Designing an antibody Fv against a bacterial helix-turn-helix transcriptional regulator

Target, a helix-turn-helix transcriptional regulator: MDLFEIAEMVRERREAMGLTQAELAERSGVSRVRISHLESGRVFDMSFGKLSALLDACGMSLRVADTRDARPVFEEIRRENEDDLPGLG
Starting antibody, heavy then light variable domain: VH: QVQLLESGGKLVKPGGSLRLSCAASGFTFSKNIMIWIRQAPGKGLEWISYISSDGSRTIYADSLMGRFTISRDNAKNSLYLQMNSLRTEDTAVYYCARLAFNFDPSTNYFYSRLHWGQGTLVTVSS VL: DIVMTQSPLSLPVTPGEPASISCRSSQSLEDDDGNTNLEWYLQKPGQSPQLLIYLVSNRESGVPDRFSGSGSGTDFTLKISRVEAEDAGVYYCMQRRIAPLTFGGGTKVEIK

In silico complex, binder last:
Amino acid sequence: MDLFEIAEMVRERREAMGLTQAELAERSGVSRVRISHLESGRVFDMSFGKLSALLDACGMSLRVADTRDARPVFEEIRRENEDDLPGLG
Amino acid sequence: QVQLLESGGKLVKPGGSLRLSCAASGFTFSKNIMIWIRQAPGKGLEWISYISSDGSRTIYADSLMGRFTISRDNAKNSLYLQMNSLRTEDTAVYYCARLAFNFDPSTNYFYSRLHWGQGTLVTVSS
Amino acid sequence: DIVMTQSPLSLPVTPGEPASISCRSSQSLEDDDGNTNLEWYLQKPGQSPQLLIYLVSNRESGVPDRFSGSGSGTDFTLKISRVEAEDAGVYYCMQRRIAPLTFGGGTKVEIK
């Protein structure tokens, strides 16, 4: 899973929740400009803290899984169930 | 080990079309962003396009004016660049590149690394 | 797009002497996390570019400690403390703060 795939999930969940990018920025503490660039696929790097805050505001979380690489990398990002976002399981 | 091998570069006349391929191995292709970057002979590096891991999102350099199309086939671990209406200024070595998404636990930062292929030469000349 | 400007364009160097390459960006490369997304690459003749330095000053694994990067905001420098013959090639700075990825025009380092 890459940052752009995560960004697409964020956009889809934000729209499903009826939130503007500005409203998501307020909830997450991530700037509206940063969210706009992330969702448009223009951001390549982000801190764990800001990415986690953004996902938490959308009812999602990050998990780190070990890989065969020299250090831990993400293999998979999972969504939590979100009671106010039907159909996300 | 990560391997990226471009192919399809050849001599083409102006106005022609060409499709480049990039064969990937040594990583989970379907979970990685892929990029095309080119370098005209004796010139600097120029980003062309990228495509998301599932292929649903593509972004292009404005200078291409809709002449190039990036695509991927995750079942074949392959990246493609369809180039149409070729011009002499499109003469370049075309590199396939992978953005390897890595987490550094010591800094709590996600930093994507570029891994480059070997390149394939496209020459556009009469 | 963020414009990256390198100088000098050509840098002949005597082996064992220091070298310095400048890179300037048209916008700050600092992101919202406080990181500065500037990389340095070396492209040796006939090869694809290889990463030397990431996030301004971090050496990639296997890169000798004679290479060092510095700078902030819009002004960046790559230094080679004692140039060796194997350091010949074209050096590029690249920003990745925001797409599109953009590169400096390159600095050709030649061993005299």

The site on the target combines its N-terminal end (M1 to E8) with the stretch from S31 to L51, which contains a helix, a loop and the start of another helix. Three features matter for chemistry: exposed aromatics at F4, F44 and F48; acidic residues at D2, E5, E8 and D45; and basic residues at R34, R42 and K50. Binder residues carry the prefix H: or L: for heavy or light chain, and residues without a prefix belong to the target. Numbering simply counts along each chain as shown. All structures and binding effects described here are model predictions, not experimental findings.

The opening design carried A to T at position H:100, in the third heavy-chain loop, and I to L at position L:98, in the third light-chain loop. Bottom line on the pair: improved binding, as predicted, so both were carried forward. Neither A nor T at H:100 held a steady contact. L:L98 rested on H37 and R42 just as L:I98 had, a greasy side chain in either case. The side chain of H:S112 gained a hydrogen bond to D45, while H:Y111 lost its packing there. These contacts don't show which substitution helped.

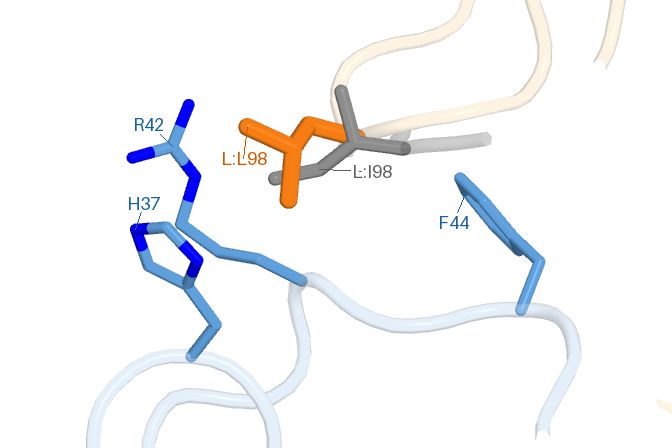
Close-up of I to L at position L:98, with the old side chain in gray, the new one in orange and target residues H37, R42 and F44 in blue. Dashes in these pictures mark polar contacts in a single prediction; the discussion ignores those that don't recur across predictions.

The next design combined Y to F at position H:111 with N to Y at position L:37. Together, these substitutions were predicted to reduce affinity for the target, and the working design stayed as it was. H:F111 kept only the light touch on D45 that H:Y111 had, whereas L:Y37 now packed against D45. Elsewhere, H:R57 lost its salt bridge with E8, H:S112 lost its side-chain hydrogen bond to the backbone of F44, and L:D32 came away from R34. The added aromatic contact probably did not make up for those polar losses.

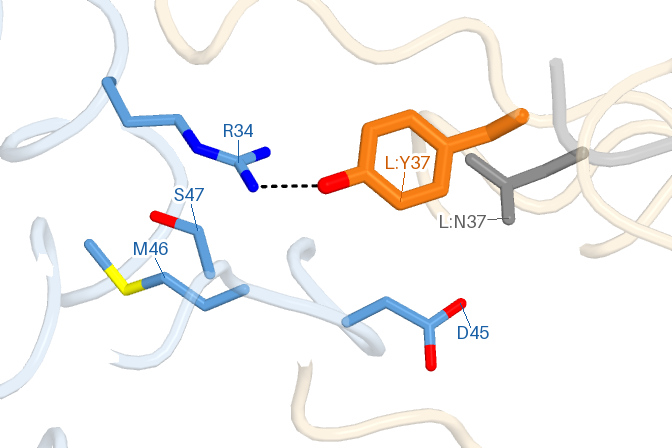
Close-up of N to Y at position L:37, with target residues R34, D45, M46 and S47.

Two positions in the second heavy-chain loop changed next: Y to A at position H:50 and I to S at position H:59. What happened to predicted binding with this pair is that it went down, and neither was kept. H:Y50 had covered F4 and F44 and hydrogen-bonded to the backbone of G41; H:A50 held nothing steadily. H:I59 had sat against G41, and H:S59 did not. New hydrogen bonds from H:R57 to the backbone of F4 and from L:N37 to D45 did not rescue the design. The likely reason is lost nonpolar and aromatic contact.

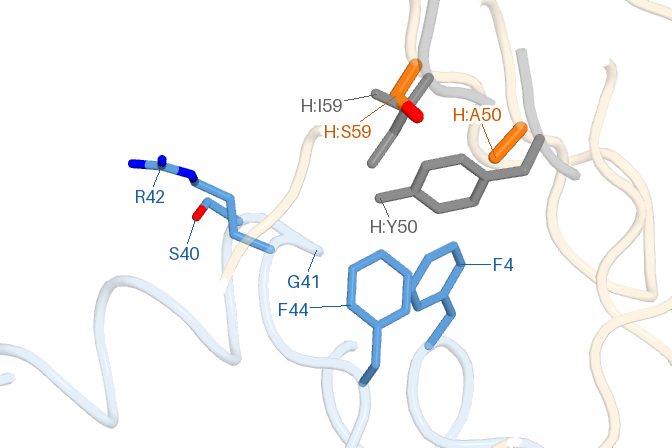
Close-up of Y to A at position H:50 and I to S at position H:59, with target residues F4, S40, G41, R42 and F44.

The following design had N to H at position H:32 and N to R at position H:102. Bottom line on these two: poorer predicted binding, and the working design was unchanged. Neither position made a steady contact before or after, and H:F101 even gained packing on D2. The contacts offer no explanation for the decline.

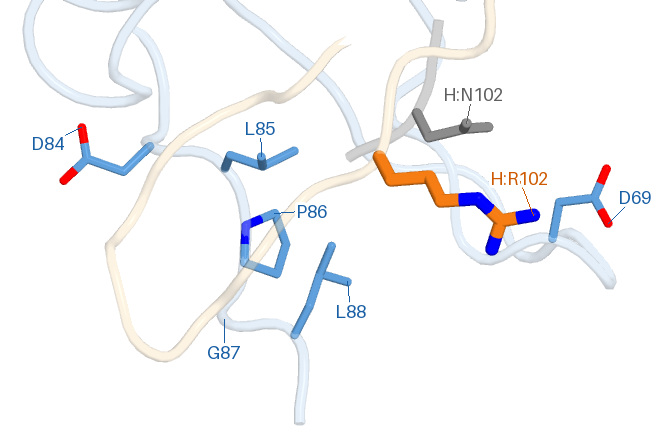
Close-up of N to R at position H:102, with target residues D69, D84, L85, P86, G87 and L88.

Next came S to Y at position H:112 with D to H at position L:33. The pair was predicted to reduce affinity for the target by a wide margin and was dropped. H:S112 had hydrogen-bonded to D45 and to the backbone of F44. L:D33 had formed a salt bridge with R34 and hydrogen bonds to S47, and had rested on S47 and K50. The model could not place either new side chain reliably, so their contacts can't be read. Losing the acid beside R34 and K50 is a plausible part of the cost.

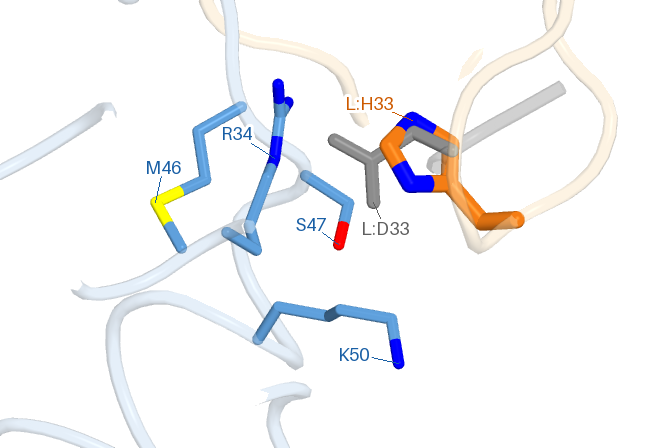
Close-up of D to H at position L:33, with target residues R34, M46, S47 and K50.

R to G at position H:98 was then joined with L to I at position L:98. What happened to predicted binding is that it went down, and L:L98 remained in the working design. H:98 had no steady contact with either residue, and L:I98 still covered H37 and R42. The only listed loss was the side-chain hydrogen bond from H:S112 to the backbone of F44. That might contribute, but the contacts don't separate the two substitutions.

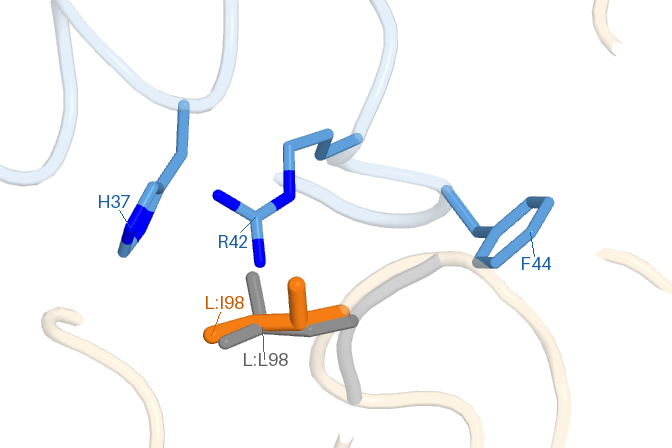
Close-up of L to I at position L:98, with target residues H37, R42 and F44.

Two glycines followed: N to G at position H:108 and A to G at position L:99. Bottom line on the pair: predicted binding essentially unaffected, with neither carried forward. H:N108 had paired backbone to backbone with F48, while H:G108 only brushed S47 and F48. L:G99 kept its backbone hydrogen bonds to R42 but lost the side-chain packing on R42 and F44. Those small losses apparently cost little in combination.

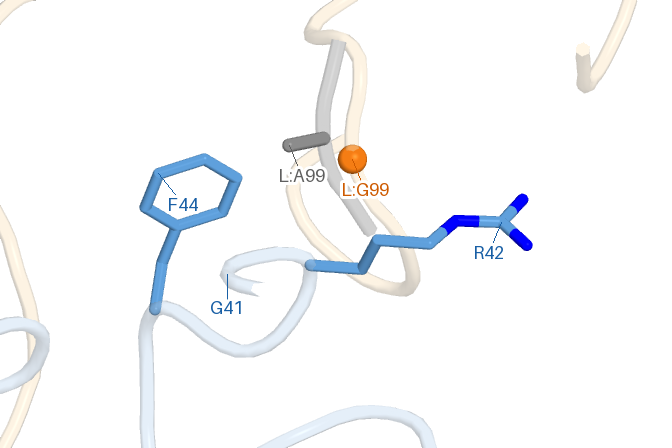
Close-up of A to G at position L:99, with target residues G41, R42 and F44.

The next design had N to D at position H:108 and R to K at position L:96. These substitutions were predicted to enhance affinity for the target, and both entered the working design. H:D108 kept the backbone pairing with F48. L:K96 kept both the packing on F44 and the salt bridge with D45, as expected when one basic residue replaces another. H:P105 also came to rest on P72. Why the result was better, rather than merely equal, is not clear from these contacts.

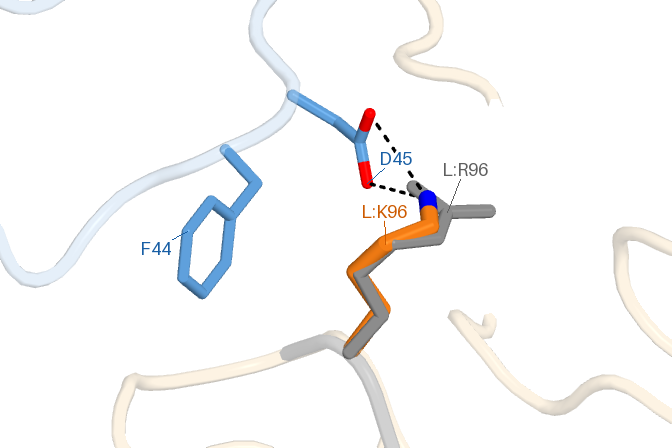
Close-up of R to K at position L:96, with target residues F44 and D45.

Four substitutions came together next: Y to Q at position H:50, F to D at position H:103, L to F at position L:98 and L to I at position L:101. What happened to predicted binding is that it went down sharply, and none was kept. The original residues had covered F4 and F44 (H:Y50), F48, V64 and P72 (H:F103), H37 and R42 (L:L98), and F44 (L:L101). None of the replacements was placed reliably. Putting a charged aspartate into the nonpolar surroundings of H:F103 probably hurt, though its share can't be isolated.

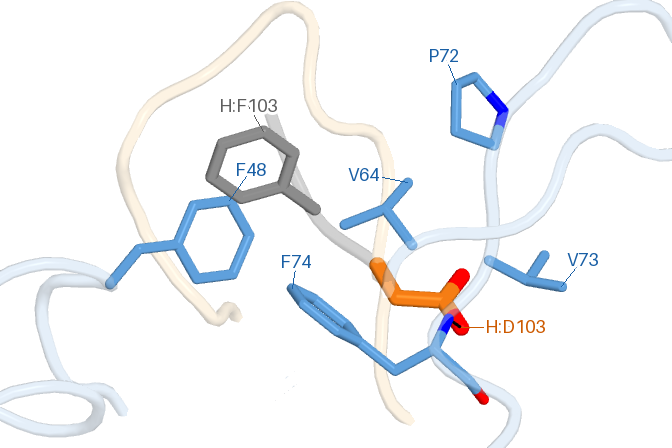
Close-up of F to D at position H:103, with target residues F48, V64, P72, V73 and F74.

F to L at position H:110 then appeared with L to S at position L:98. Bottom line on this pair: much poorer predicted binding, and the working design kept F and L. H:F110 had packed on F48, L51, L62, V64 and F74; H:L110 held only F74 and a new contact with L3, while keeping its backbone pairing with M46. L:S98 merely brushed R42 and no longer covered H37. Less nonpolar contact at both positions is the likely cause, but the blame can't be divided.

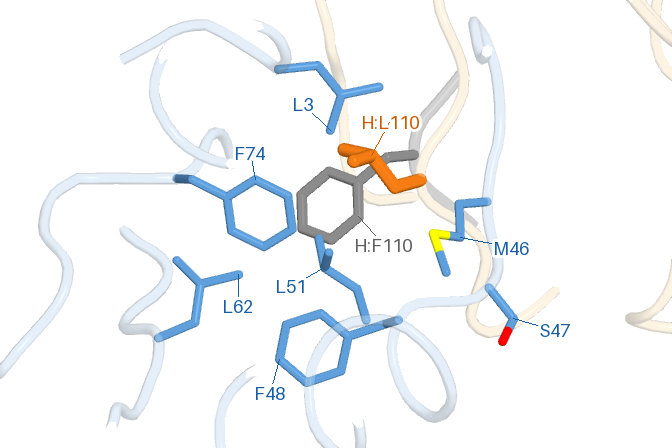
Close-up of F to L at position H:110, with target residues L3, M46, S47, F48, L51, L62 and F74.

Another four-part design held R to G at position H:57, L to A at position H:99, D to G at position L:32 and D to S at position L:33. Together they were predicted to reduce affinity for the target severely, and all were dropped. H:R57 lost its hydrogen bond to the backbone of E39, and H:L99 its packing on F44. L:D32 gave up its hydrogen bond to S31, and L:D33 its salt bridges with R34 and K50. Removing two acids near basic target residues was probably costly, alongside the heavy-chain losses.

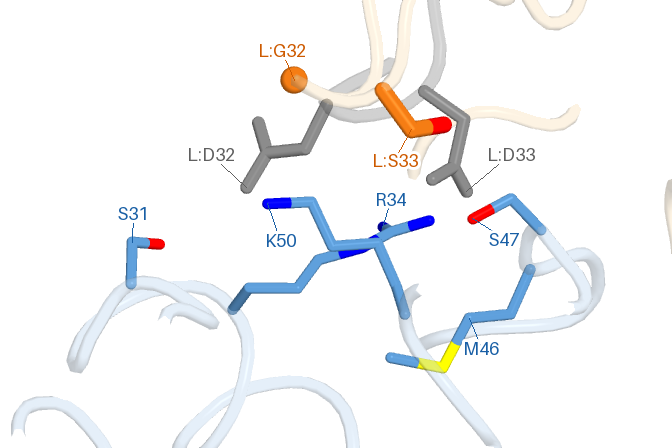
Close-up of D to S at position L:33 and D to G at position L:32, with target residues S31, R34, M46, S47 and K50.

R to S at position H:113 was next paired with D to K at position L:32. What happened to predicted binding is that it went down by a large margin, leaving the working design unchanged. H:S113 removed a like charge near R71. L:K32 kept contact with S31 but lost the hydrogen bonds to S31 and K50 and the packing on R34, and L:D33 lost its salt bridge with K50. A positive charge near R34 and K50 is a likely source of repulsion.

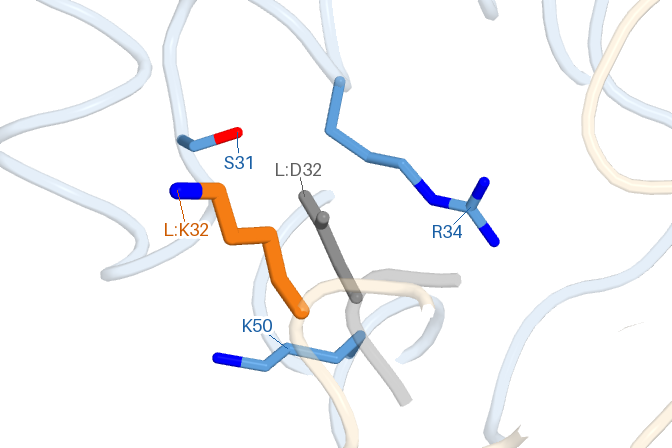
Close-up of D to K at position L:32, with target residues S31, R34 and K50.

The next pair was D to Y at position H:54 and D to A at position L:33. Bottom line: poorer predicted binding, and neither was adopted. H:D54 had sat near the like-charged E5; H:Y54 packed on E5 and hydrogen-bonded to it through its backbone. L:A33, however, only grazed S47, losing the salt bridges with R34 and K50. L:D32 formed a new salt bridge with R34, which evidently was not enough. Loss of the charge at L:33 is the likelier problem.

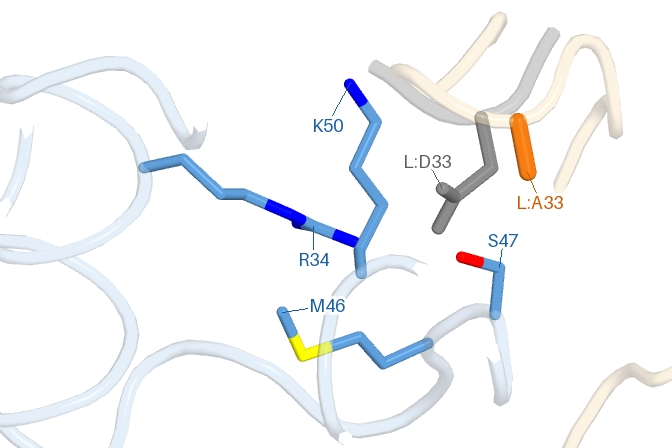
Close-up of D to A at position L:33, with target residues R34, M46, S47 and K50.

Two light-chain leucines changed next: L to Q at position L:98 and L to I at position L:101. The pair was predicted to reduce affinity for the target strongly, and both leucines stayed. L:Q98 only skimmed H37, R42 and F44, whereas L:I101 still packed on F44. H:P105 also lost its contact with P72. The polar glutamine probably suited this spot less well than leucine, though the two effects were not separated.

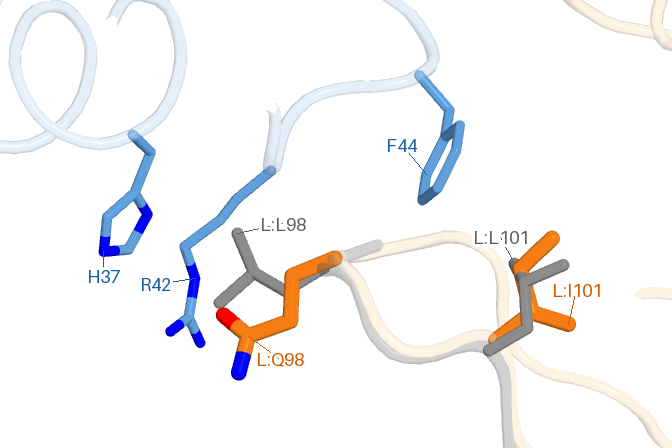
Close-up of L to Q at position L:98 and L to I at position L:101, with target residues H37, R42 and F44.

Four substitutions followed: I to V at position H:33, D to S at position H:54, F to L at position H:110 and D to N at position L:31. What happened to predicted binding is that it went up, and all four joined the working design. H:V33 still covered D2 and F4. H:S54 replaced a like charge near E5 with hydrogen bonds to it, and H:S52 and H:S53 also gained hydrogen bonds to E5. H:L110 lost its side-chain packing but kept the backbone pairing with M46; L:N31 exchanged a salt bridge with R34 for packing. Relief of repulsion at E5 may have helped, but no single substitution can take the credit.

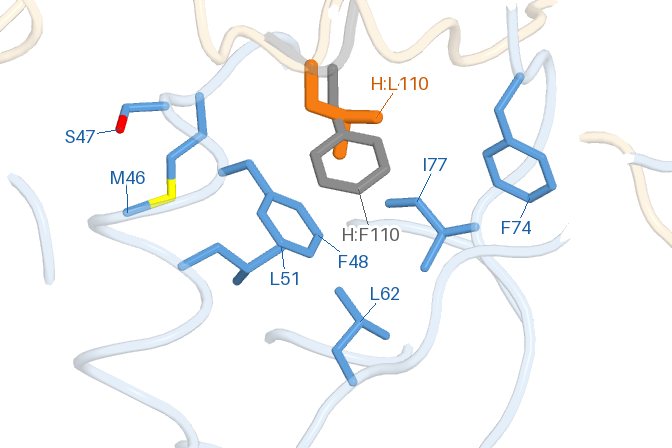
Close-up of F to L at position H:110, with target residues M46, S47, F48, L51, L62, F74 and I77.

The next design had L to F at position H:110 and K to A at position L:96. Bottom line on the two: poorer predicted binding, so L and K remained. H:F110 regained packing on F48, L51 and L62. L:A96 lost the salt bridge with D45 and most of its contact with F44, while H:D108 lost its hydrogen bond to the backbone of G49. Loss of the basic side chain facing D45 is a reasonable explanation, though H:F110 may have contributed.

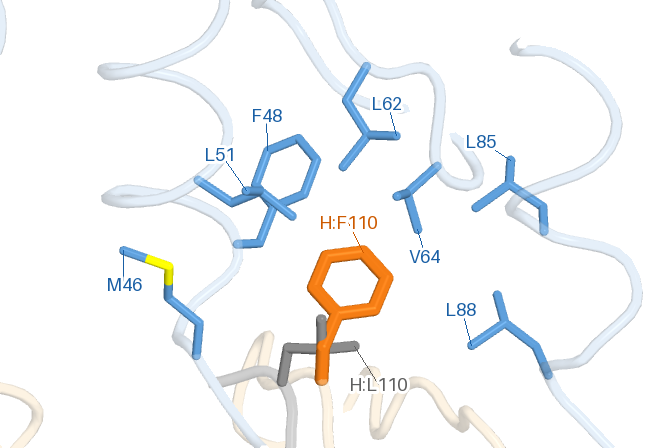
Close-up of L to F at position H:110, with target residues M46, F48, L51, L62, V64, L85 and L88.

N to D at position H:32 was then combined with E to V at position L:30. The pair was predicted to be neutral with respect to affinity for the target and was not carried forward. H:D32 formed a new salt bridge with R71, while L:30 made no steady contact either way. H:Y50 lost its packing on F44, and L:K96 its salt bridge with D45. The new charge pair may have been offset by these losses.

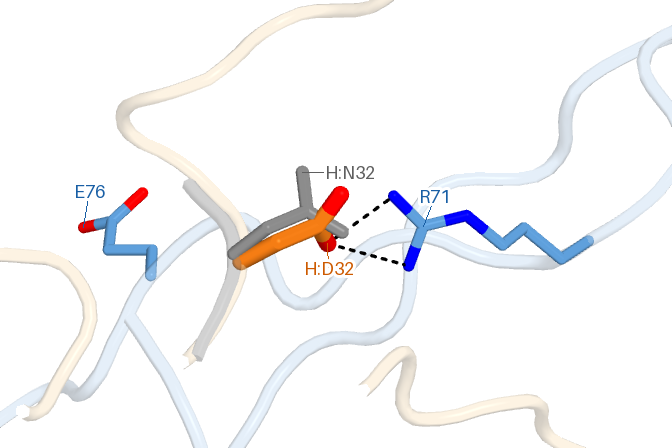
Close-up of N to D at position H:32, with target residues R71 and E76.

The remaining design carried K to E at position H:31 and S to T at position H:52. What happened to predicted binding is that it stayed about level, and the working design was retained. H:E31 came near the like-charged E75. H:T52 packed on F4 and E5 but lost the hydrogen bond to E5 that H:S52 had made. H:R57 shifted its packing from F4 to E8. Gains and losses seem roughly balanced.

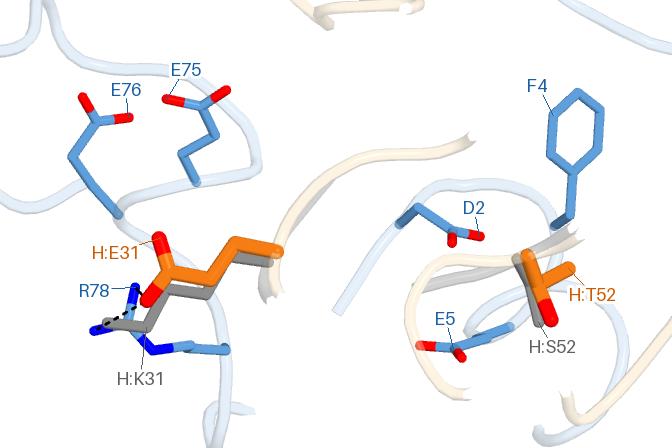
Close-up of S to T at position H:52 and K to E at position H:31, with target residues D2, F4, E5, E75, E76 and R78.

The overall best was therefore the design that introduced V33, S54 and L110 in the heavy chain and N31 in the light chain, on top of T100, D108, L:L98 and L:K96 from earlier. It was predicted to bind far better than the starting antibody.

Best design, heavy then light variable domain: VH: QVQLLESGGKLVKPGGSLRLSCAASGFTFSKNVMIWIRQAPGKGLEWISYISSSGSRTIYADSLMGRFTISRDNAKNSLYLQMNSLRTEDTAVYYCARLTFNFDPSTDYLYSRLHWGQGTLVTVSS VL: DIVMTQSPLSLPVTPGEPASISCRSSQSLENDDGNTNLEWYLQKPGQSPQLLIYLVSNRESGVPDRFSGSGSGTDFTLKISRVEAEDAGVYYCMQKRLAPLTFGGGTKVEIK

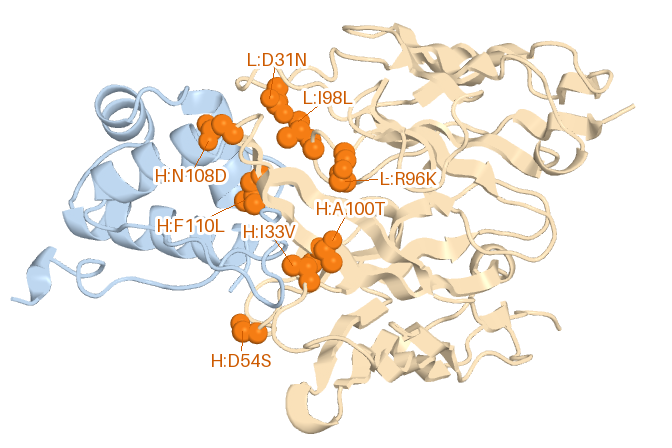
The whole final complex, with the target in pale blue, the binder in pale orange and the side chains that differ from the start as orange spheres.

The predictions favor a binder that covers the target's aromatics and matches its charges. F4 and F44 want nonpolar or aromatic partners. Y at H:50 serves both, and the designs with A or Q there fared worse. L at L:98, over H37 and R42, was favored over I, F, S and Q, although every comparison included another change. L at L:101 is also the safer choice beside F44, with the same doubt.

Near R34 and K50, the predictions favor acids at L:32 and L:33. Every design that replaced either one lost predicted affinity, and lysine at L:32 is especially suspect because it adds positive charge to a basic patch. D45 wants a basic partner at L:96, where R and K both kept the salt bridge. Near E5, small polar residues such as S at H:52, H:53 and H:54 look suitable, and a negative charge at H:54 is best avoided.

Some positions remain open. H:110 appeared as L in both a much weaker and a stronger design, so its preference depends on context or on its companions. H:108 tolerated G and did well as D, each time alongside a light-chain change. A sound approach is to keep the aromatic and charge-paired contacts, vary the positions around them, and test substitutions singly wherever these combinations leave the cause unresolved.